# Editing a nanobody against a short chain dehydrogenase

The surface this nanobody covers, on a short chain dehydrogenase from Bacillales, consists of an exposed β-strand, a loop and a helix rich in charged side chains. CDR3 lies along the strand, while CDR1 and CDR2 face the helix. All structures and binding outcomes described here come from computation rather than measurement.

Target sequence: MDKSIHFEMVEIRPFMMGRDVVFLVTGGTAHIGASATAYVTNDQDVQVEVLALPGHREGPLAAELAETACRTLGRTVAVLAGIHLDQPSRQDIETVVAEAKRKMSQMLDQWNNGQK

Starting nanobody: QVQLQESGGGLVAAGGSLRLSCAASGNTDGIYKMGWYRQAPGKERELVASILSNGFANYADSVKGRFTISRDNAKNTVYLAMASLKPEDTAVYYCAALLLGSGGRIRVGSSSDYYWGQGTQVTVSS

Here is the predicted structure of the unmutated complex.
């Protein structure tokens, strides 16, 4: 019996709001843990507002994904992150975070090529 | 808390290169962004480059193509490779770190949430 006990699939789903985009980042028995909104305040600055719910660690991930997407797309980006793993190891958490970052990077590359 | 120690500054001829280092110590959990700012005499402190934990870098227009920021997460250290230096790059260079807590609301663009190093002088002579 050798299977991943606590592996959870990470999904990133984009929802357009005019020129702007909302990303839902989910994993495991997902529920909202953090939100981040990244936006341009002038031609050179991106600002990020982050709300992390108590006991949730998705704040830094949500902020990073929102800032990265905002700077890449040049649009306002909101990220809602909810990744809940039941009693995960540190490695499980690191794997899920790395997967979320990889999927966002891949999605942004496809966005620039005219794909989603 | 978090302490930042810069090194690598000095005097260099125009067209030359320098590499700045900044090591973070103390409670480094939650560092979201690290970067370099600089302040020339009589001017306000300005962003030079910043880097997120995922390696995403952002540069001021005045240094794009000449400066490269990088980080070594295992050492909690950020580097600024400066090439093609100009007299206009003369300034005190400050390392900065922005931390995010485990809960609450944080406005990432605010300078009040940054930790700062003591600064290292870079002087570019003609």
């Amino acid at each position: 019996m050798d299977k991943s006990i606590h592996f959870e699939m990470v999904e990133i789903r984009p929802f357009m709001m005019g020129r702007d985009v909302v990303f839902l980042v989910t994993g495991g028995t997902a529920h909202i843990g953090a939100s981040a909104t990244a936006y341009v305040t002038n031609d050179q600055d991106v600002q990020v507002e982050v709300l992390a719910l108590p006991g949730h660690r998705e704040g830094p991930l949500a902020a990073e994904l929102a800032e990265t997407a905002c700077r890449t797309l040049g649009r306002t980006v909101a990220v809602l992150a909810g990744i809940h793993l039941d009693q995960p190891s540190r490695q499980d958490i690191e794997t899920v975070v790395a997967e979320a970052k990889r999927k966002m990077s891949q999605m942004l590359d496809q966005w620039n090529n005219g794909q989603k | 808390q978090v302490q930042l120690q810069e090194s690598g500054g000095g005097l260099v001829a125009a067209g030359g290169s320098l590499r700045l280092s900044c090591a973070a110590s103390g409670n480094t959990d939650g560092i979201y962004k690290m970067g370099w700012y600089r302040q020339a005499p009589g001017k306000e402190r300005e962003l030079v480059a910043s880097i997120l934990s995922n390696g995403f870098a952002n540069y001021a227009d005045s240094v794009k193509g000449r400066f490269t920021i990088s980080r070594d997460n295992a050492k909690n250290t950020v580097y600024l490779a400066m090439a093609s230096l100009k007299p206009e790059d003369t300034a005190v260079y400050y390392c900065a770190a922005l931390l995010l807590g485990s809960g609450g609301r944080i406005r990432v663009g605010s300078s009040s949430d940054y930790y700062w190093g003591q600064g290292t002088q870079v002087t570019v002579s003609s």

Residues are numbered sequentially along each chain, not by an antibody scheme. Every edit is made in the binder, and each variant is compared with the template, the best design so far.

## Lys33His/Ser53Asn/Asn54Arg/Asn58His

All four original residues face the target helix. Lys33 forms a salt bridge with its Glu67, while Ser53 hydrogen-bonds to its Glu64, Asn54 to its Glu64 and Thr68, and Asn58 to its Arg71. The binder bearing these edits is predicted to stick to the target worse than the template. It cannot be placed reliably, which suggests a disrupted polar network, though no single edit can be blamed.

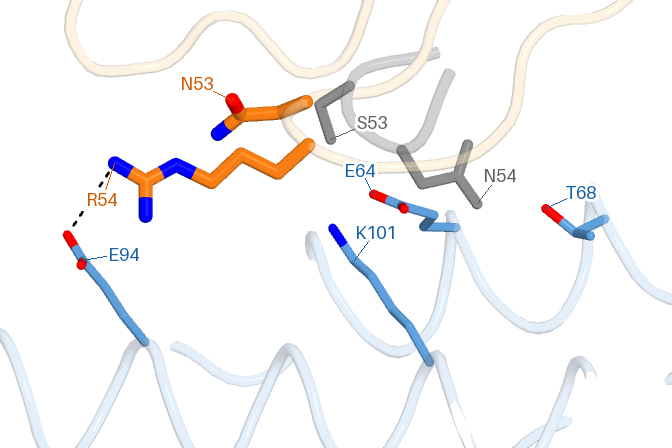
Asn54Arg and Ser53Asn near target Glu64, Thr68 and Lys101, with old side chains gray, new ones orange and target residues blue. In every panel, a dashed line is a polar contact in that particular model; the text follows the consensus of the predictions, so the two can differ.

## Ser102Pro/Gly104Glu

Ser102 grazes target Ala52, Leu53 and His56, and Gly104 makes a backbone hydrogen bond with target Ala52. Tighter binding is computed for this pair, which becomes the template. Pro102 rests against target Gly55 and His56, and Glu104 keeps the backbone bond, although binder Tyr32 loses its bond to the backbone of target Ala63. Proline may stiffen the turn, but the two contributions cannot be separated here.

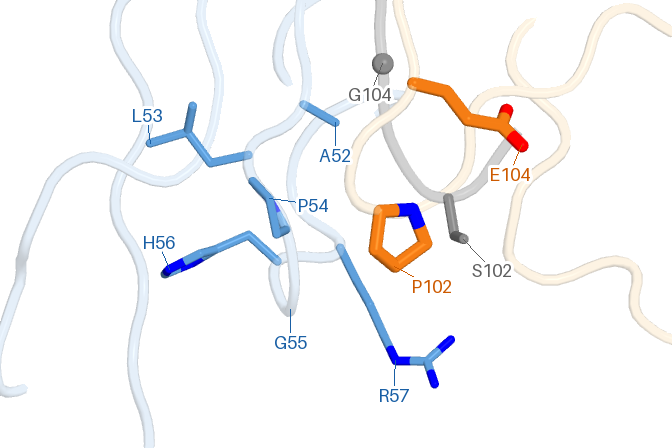
Ser102Pro/Gly104Glu beside the target segment from Ala52 to Arg57.

## Leu100Phe

Leu100 sits against target Val50, Ala52, Gly59 and Pro60. With phenylalanine there, the nanobody is modelled as a looser binder than the template. The ring reaches target Ala63 but leaves Ala52, and a salt bridge between binder Asp29 and target Arg90 disappears. This patch of small residues probably has little room for an aromatic ring.

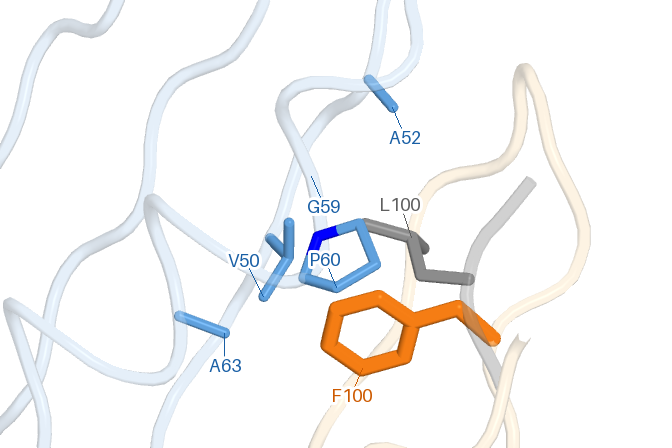
Leu100Phe among target Val50, Ala52, Gly59, Pro60 and Ala63.

## Gly109Tyr

Gly109 has no lasting contact with the target. The Gly109Tyr variant is expected to bind worse. The tyrosine only brushes target Gln47 and Val48, so in this template it may sacrifice glycine's flexibility for little return.

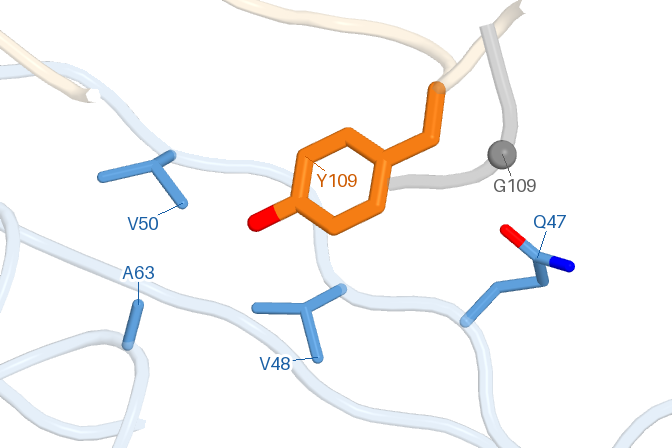
Gly109Tyr near target Gln47, Val48 and Val50.

## Ile106Leu

Ile106 pairs its backbone with target Val50 and also leans against that residue. The model indicates improved binding for Ile106Leu, and the edit is kept. The backbone bond persists and no new contact appears, so the contacts do not explain the gain.

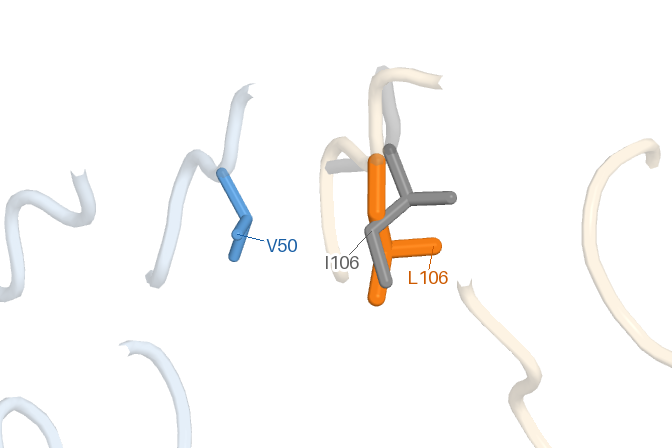
Ile106Leu beside target Val50.

## Tyr32Ser

Tyr32 covers target Pro60, Ala63 and Glu64 and hydrogen-bonds to target Glu67. As far as predicted binding goes, Tyr32Ser is severely detrimental. No dependable bound arrangement emerges. Serine is probably too small and polar to cover this part of the helix.

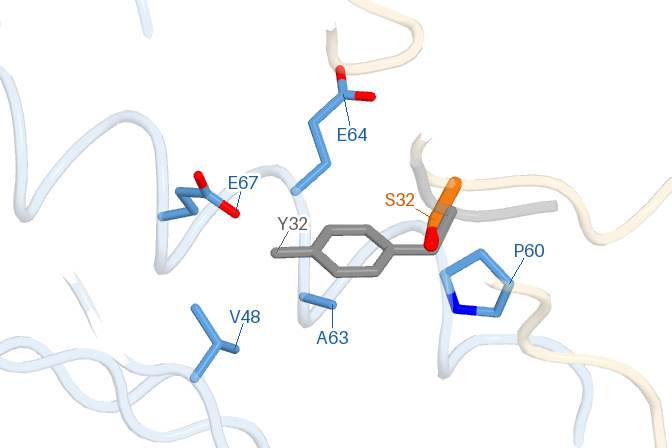
Tyr32Ser laid onto the template's pose, with target Pro60, Ala63, Glu64 and Glu67.

## Arg107Ser

Arg107 lies against target Glu49 and forms a salt bridge with it. The binder bearing Arg107Ser is predicted to stick about as well as the template, which keeps its arginine. Serine hydrogen-bonds to the same glutamate, suggesting that the charge pair adds little, as is common near solvent.

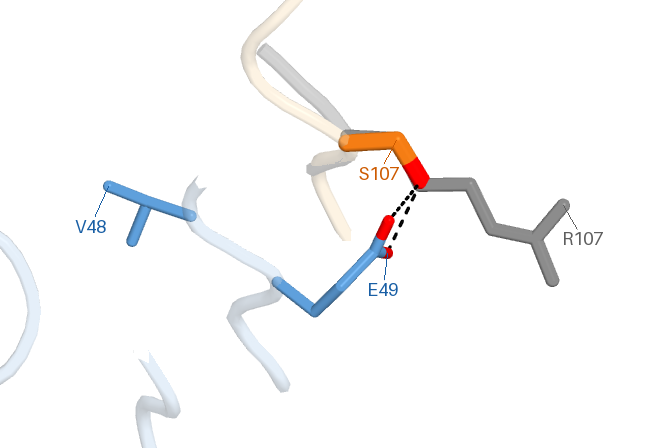
Arg107Ser beside target Val48 and Glu49.

## Phe56Leu

Phe56 rests on Thr68 and Arg71 of the target helix. The computation gives tighter binding for Phe56Leu, which joins the template. Leucine touches the same residues, but CDR3 readjusts: binder Val108 gains contact with target Gln47 and Glu49, while binder Arg107 loses its salt bridge. A smaller aliphatic side chain may let the nanobody settle more comfortably on the helix.

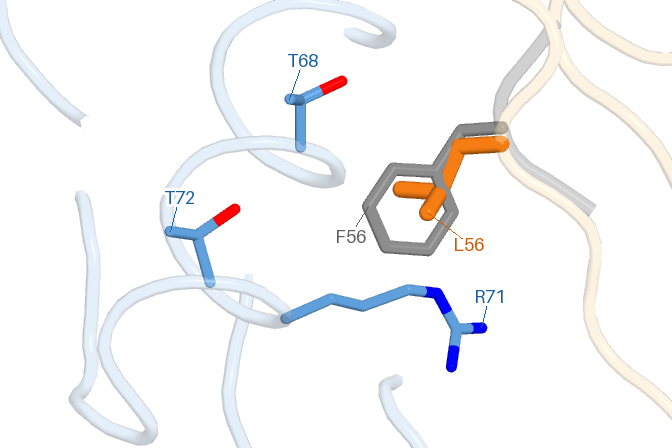
Phe56Leu with target Thr68, Arg71 and Thr72.

## Ile31Asn/Asn54Gln/Leu106Trp/Val108Ile

Ile31 grazes target Pro60, and Asn54 contacts target Glu64 and Thr68. Along the strand, Leu106 pairs with target Val50, and Val108 meets target Gln47 and Glu49. This variant is predicted to bind far worse.

Asn31 makes no stable contact, Gln54 keeps both partners, Trp106 reaches target Ala52, and Ile108 pairs with target Val48. The whole nanobody shifts, separating binder Tyr32 from target Pro60 and binder Leu100 from target Val50. Added bulk may be the cause, but no edit is isolated.

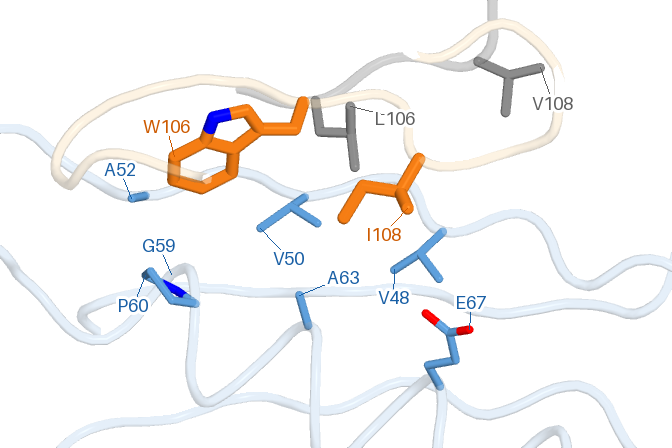
Leu106Trp and Val108Ile with target Val48, Val50, Ala52 and nearby helix residues.

## Leu106Val

Leu106 holds target Val50 through both backbone pairing and packing. With valine in its place, the nanobody is modelled as a looser binder than the template. The backbone bond survives but the packing is lost, and binder Val108 moves to pair with target Val48. Binder Arg107 regains its salt bridge, which apparently cannot offset the shorter side chain in this setting.

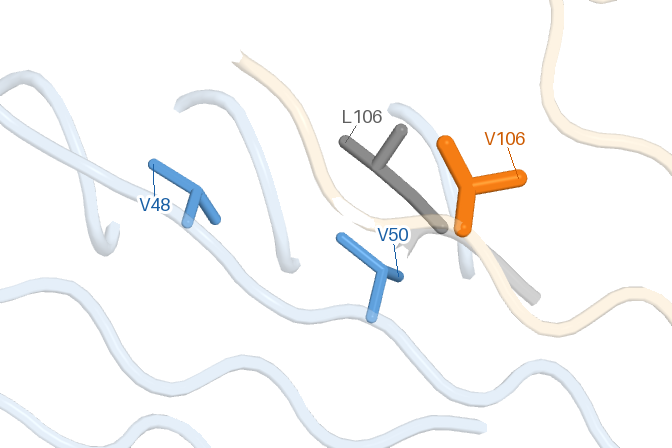
Leu106Val beside target Val48 and Val50.

## Ser53Thr/Leu56Tyr

Ser53 hydrogen-bonds to target Glu64 and Lys101, and Leu56 lies on target Thr68 and Arg71. The model reports impaired binding for the pair. Both new residues keep these partners, while CDR3 contacts rearrange. A penalty for an aromatic ring at position 56 would agree with Phe56Leu, although threonine's extra methyl group may also matter.

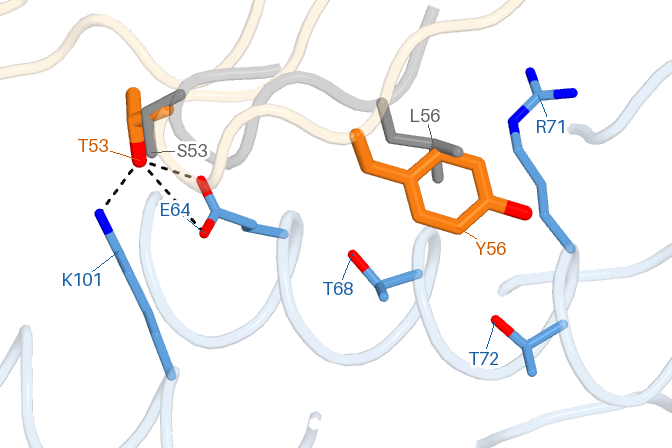
Ser53Thr/Leu56Tyr with target Glu64, Thr68, Arg71 and Lys101.

## Ile31Val/Ser53Asp/Leu100Pro/Gly101Lys

Ile31 and Gly101 touch the target only lightly. Ser53 bonds to target Glu64 and Lys101, and Leu100 covers target Val50, Gly59 and Pro60. For predicted binding, the combination is strongly detrimental.

Asp53 forms a salt bridge with target Lys101 but brings negative charge close to target Glu64. Pro100 keeps leucine's partners, and Val31 and Lys101 make little contact. Nearby, binder Pro102 leaves target Gly55, and binder Gly103 loses its backbone bond to target Leu53. Charge repulsion and a distorted CDR3 turn are both plausible causes.

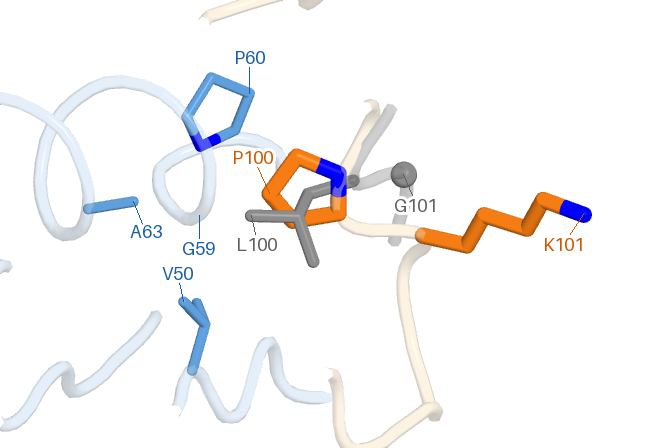
Leu100Pro and Gly101Lys near target Val50, Gly59, Pro60 and Ala63.

## Glu104Arg

Glu104 engages target Ala52 through its backbone. The binder bearing Glu104Arg is expected to stick far worse than the template. The backbone bond remains, and binder residues 107 and 108 rearrange as they do with Leu106Val, so the contacts do not account for so large a loss. Arginine's positive charge or length may suit this turn poorly.

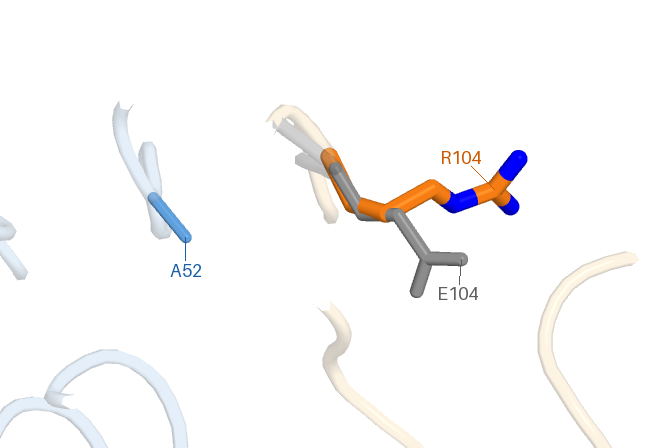
Glu104Arg beside target Ala52.

## Leu100Val

Leu100 occupies the patch formed by target Val50, Gly59 and Pro60. Computed binding is tighter for Leu100Val, and the edit is carried forward. Valine reaches the same residues with less bulk. Together with the phenylalanine result, this suggests a shallow site suited to a compact, branched side chain.

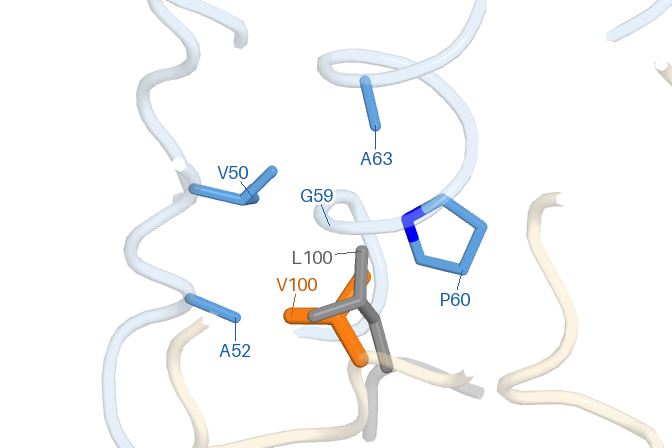
Leu100Val among target Val50, Ala52, Gly59, Pro60 and Ala63.

## Gly30Leu/Leu106Val/Val108Thr/Gly109Tyr

Gly30 skims target Pro60, Leu106 pairs with target Val50, Val108 touches target Tyr39, Gln47 and Glu49, and Gly109 has no regular partner. With all four replaced, the nanobody is modelled as a tighter binder, and it becomes the template.

Thr108 pairs its backbone with target Val48 and uses its hydroxyl to bond to target Gln47 and the Val48 backbone. Tyr109 lies across target Gln47 and Glu49, hydrogen-bonding to the latter. Val106 keeps only its backbone bond, and Leu30 remains peripheral. Leu106Val and Gly109Tyr are each unfavorable alone in earlier templates, so context appears to matter. Threonine may hold the strand where tyrosine can engage, though no variant isolates that effect.

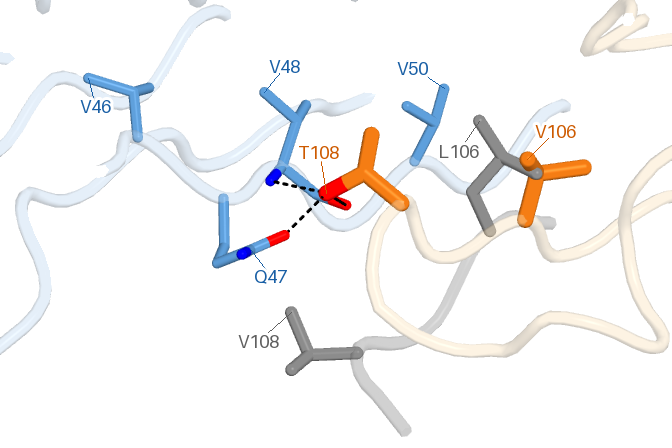
Val108Thr and Leu106Val with target Gln47, Val48 and Val50, the old binder laid onto the new pose.

## Asp29Glu

Asp29 makes only glancing contact with target Arg57, Pro60 and Arg90. The Asp29Glu variant is predicted to bind about as well as the template and is not kept. Glutamate forms a salt bridge with target Arg57, but the cost of ordering and desolvating flexible side chains may cancel the benefit.

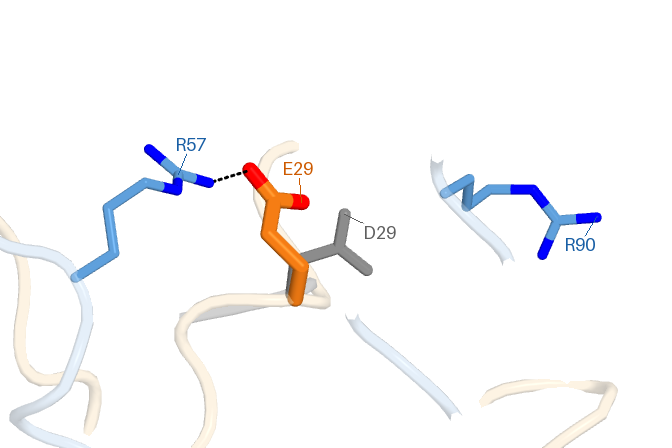
Asp29Glu near target Arg57 and Arg90.

## Thr108Asp

Thr108 hydrogen-bonds to target Gln47 and to the backbone of target Val48. The model shows essentially unaltered binding for Thr108Asp, so threonine stays. Aspartate preserves the bonds to Val48, trades the Gln47 bond for packing, and approaches the like charge of target Glu67. Bonding to the strand's backbone may be what counts most here.

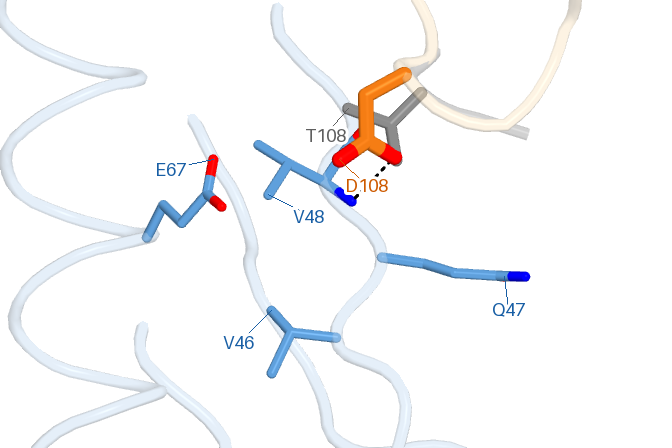
Thr108Asp with target Gln47, Val48 and Glu67.

## Tyr32Val

Tyr32 still covers target Pro60, Ala63 and Glu64 and bonds to target Glu67. As far as predicted binding goes, Tyr32Val is neutral, and the template is unchanged. Valine touches only target Ala63, and hydrogen bonds from binder Asn54 to target Glu64 and from binder Thr108 to target Gln47 disappear. The contrast with serine suggests that nonpolar cover of Ala63 matters more than the hydroxyl, although this later template may also be more tolerant.

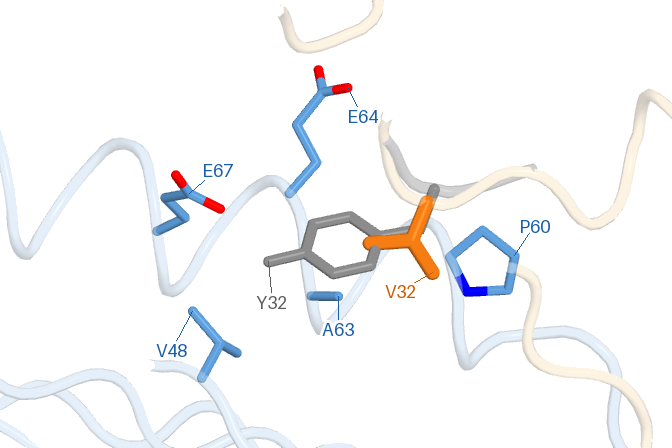
Tyr32Val with target Pro60, Ala63, Glu64 and Glu67.

## The resulting design

The best design is the template established by Gly30Leu/Leu106Val/Val108Thr/Gly109Tyr. Relative to the start it carries Gly30Leu/Phe56Leu/Leu100Val/Ser102Pro/Gly104Glu/Ile106Val/Val108Thr/Gly109Tyr. It is predicted to bind far better than the starting nanobody, and its interface is modelled with confidence.

Final sequence: QVQLQESGGGLVAAGGSLRLSCAASGNTDLIYKMGWYRQAPGKERELVASILSNGLANYADSVKGRFTISRDNAKNTVYLAMASLKPEDTAVYYCAALLVGPGERVRTYSSSDYYWGQGTQVTVSS

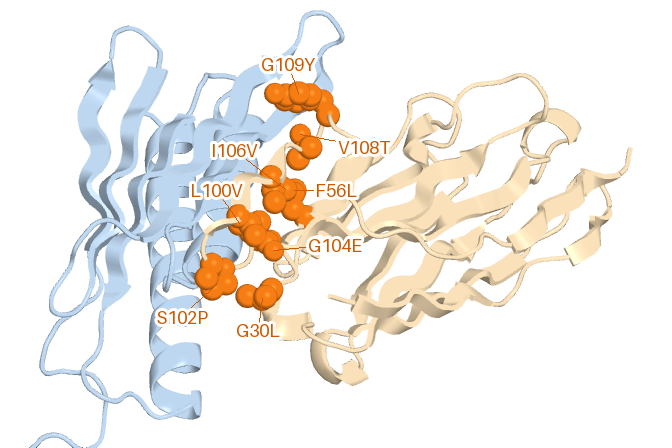
The whole final complex, with the target pale blue, the binder pale orange and side chains that differ from the start as orange spheres.

## What this target wants from a binder

Along the target's strand and loop, the predictions favor a CDR3 whose backbone pairs with Val48, Val50, Ala52 and Leu53. In the binder, they favor compact valine at 100 and proline at 102 together with glutamate at 104. Position 106 takes a modest aliphatic residue: leucine is preferred among single edits, while valine serves alongside Thr108 and Tyr109. In that setting, position 108 accepts threonine or aspartate, both short side chains that bond to the target backbone.

Against the helix, the predictions favor tyrosine or valine at binder position 32, leucine at 56, and retention of the polar set Lys33, Ser53, Asn54 and Asn58, which meets target Glu64, Glu67, Thr68 and Arg71.

They disfavor serine at binder position 32, arginine at 104 and aromatic rings at 56 or 100. Tryptophan at 106, proline at 100 and aspartate at 53 are suspect, but appear only in combinations. Salt bridges from positions 29 and 107 make little predicted difference, so side-chain fit and backbone pairing seem to matter more than extra charge pairs at the rim.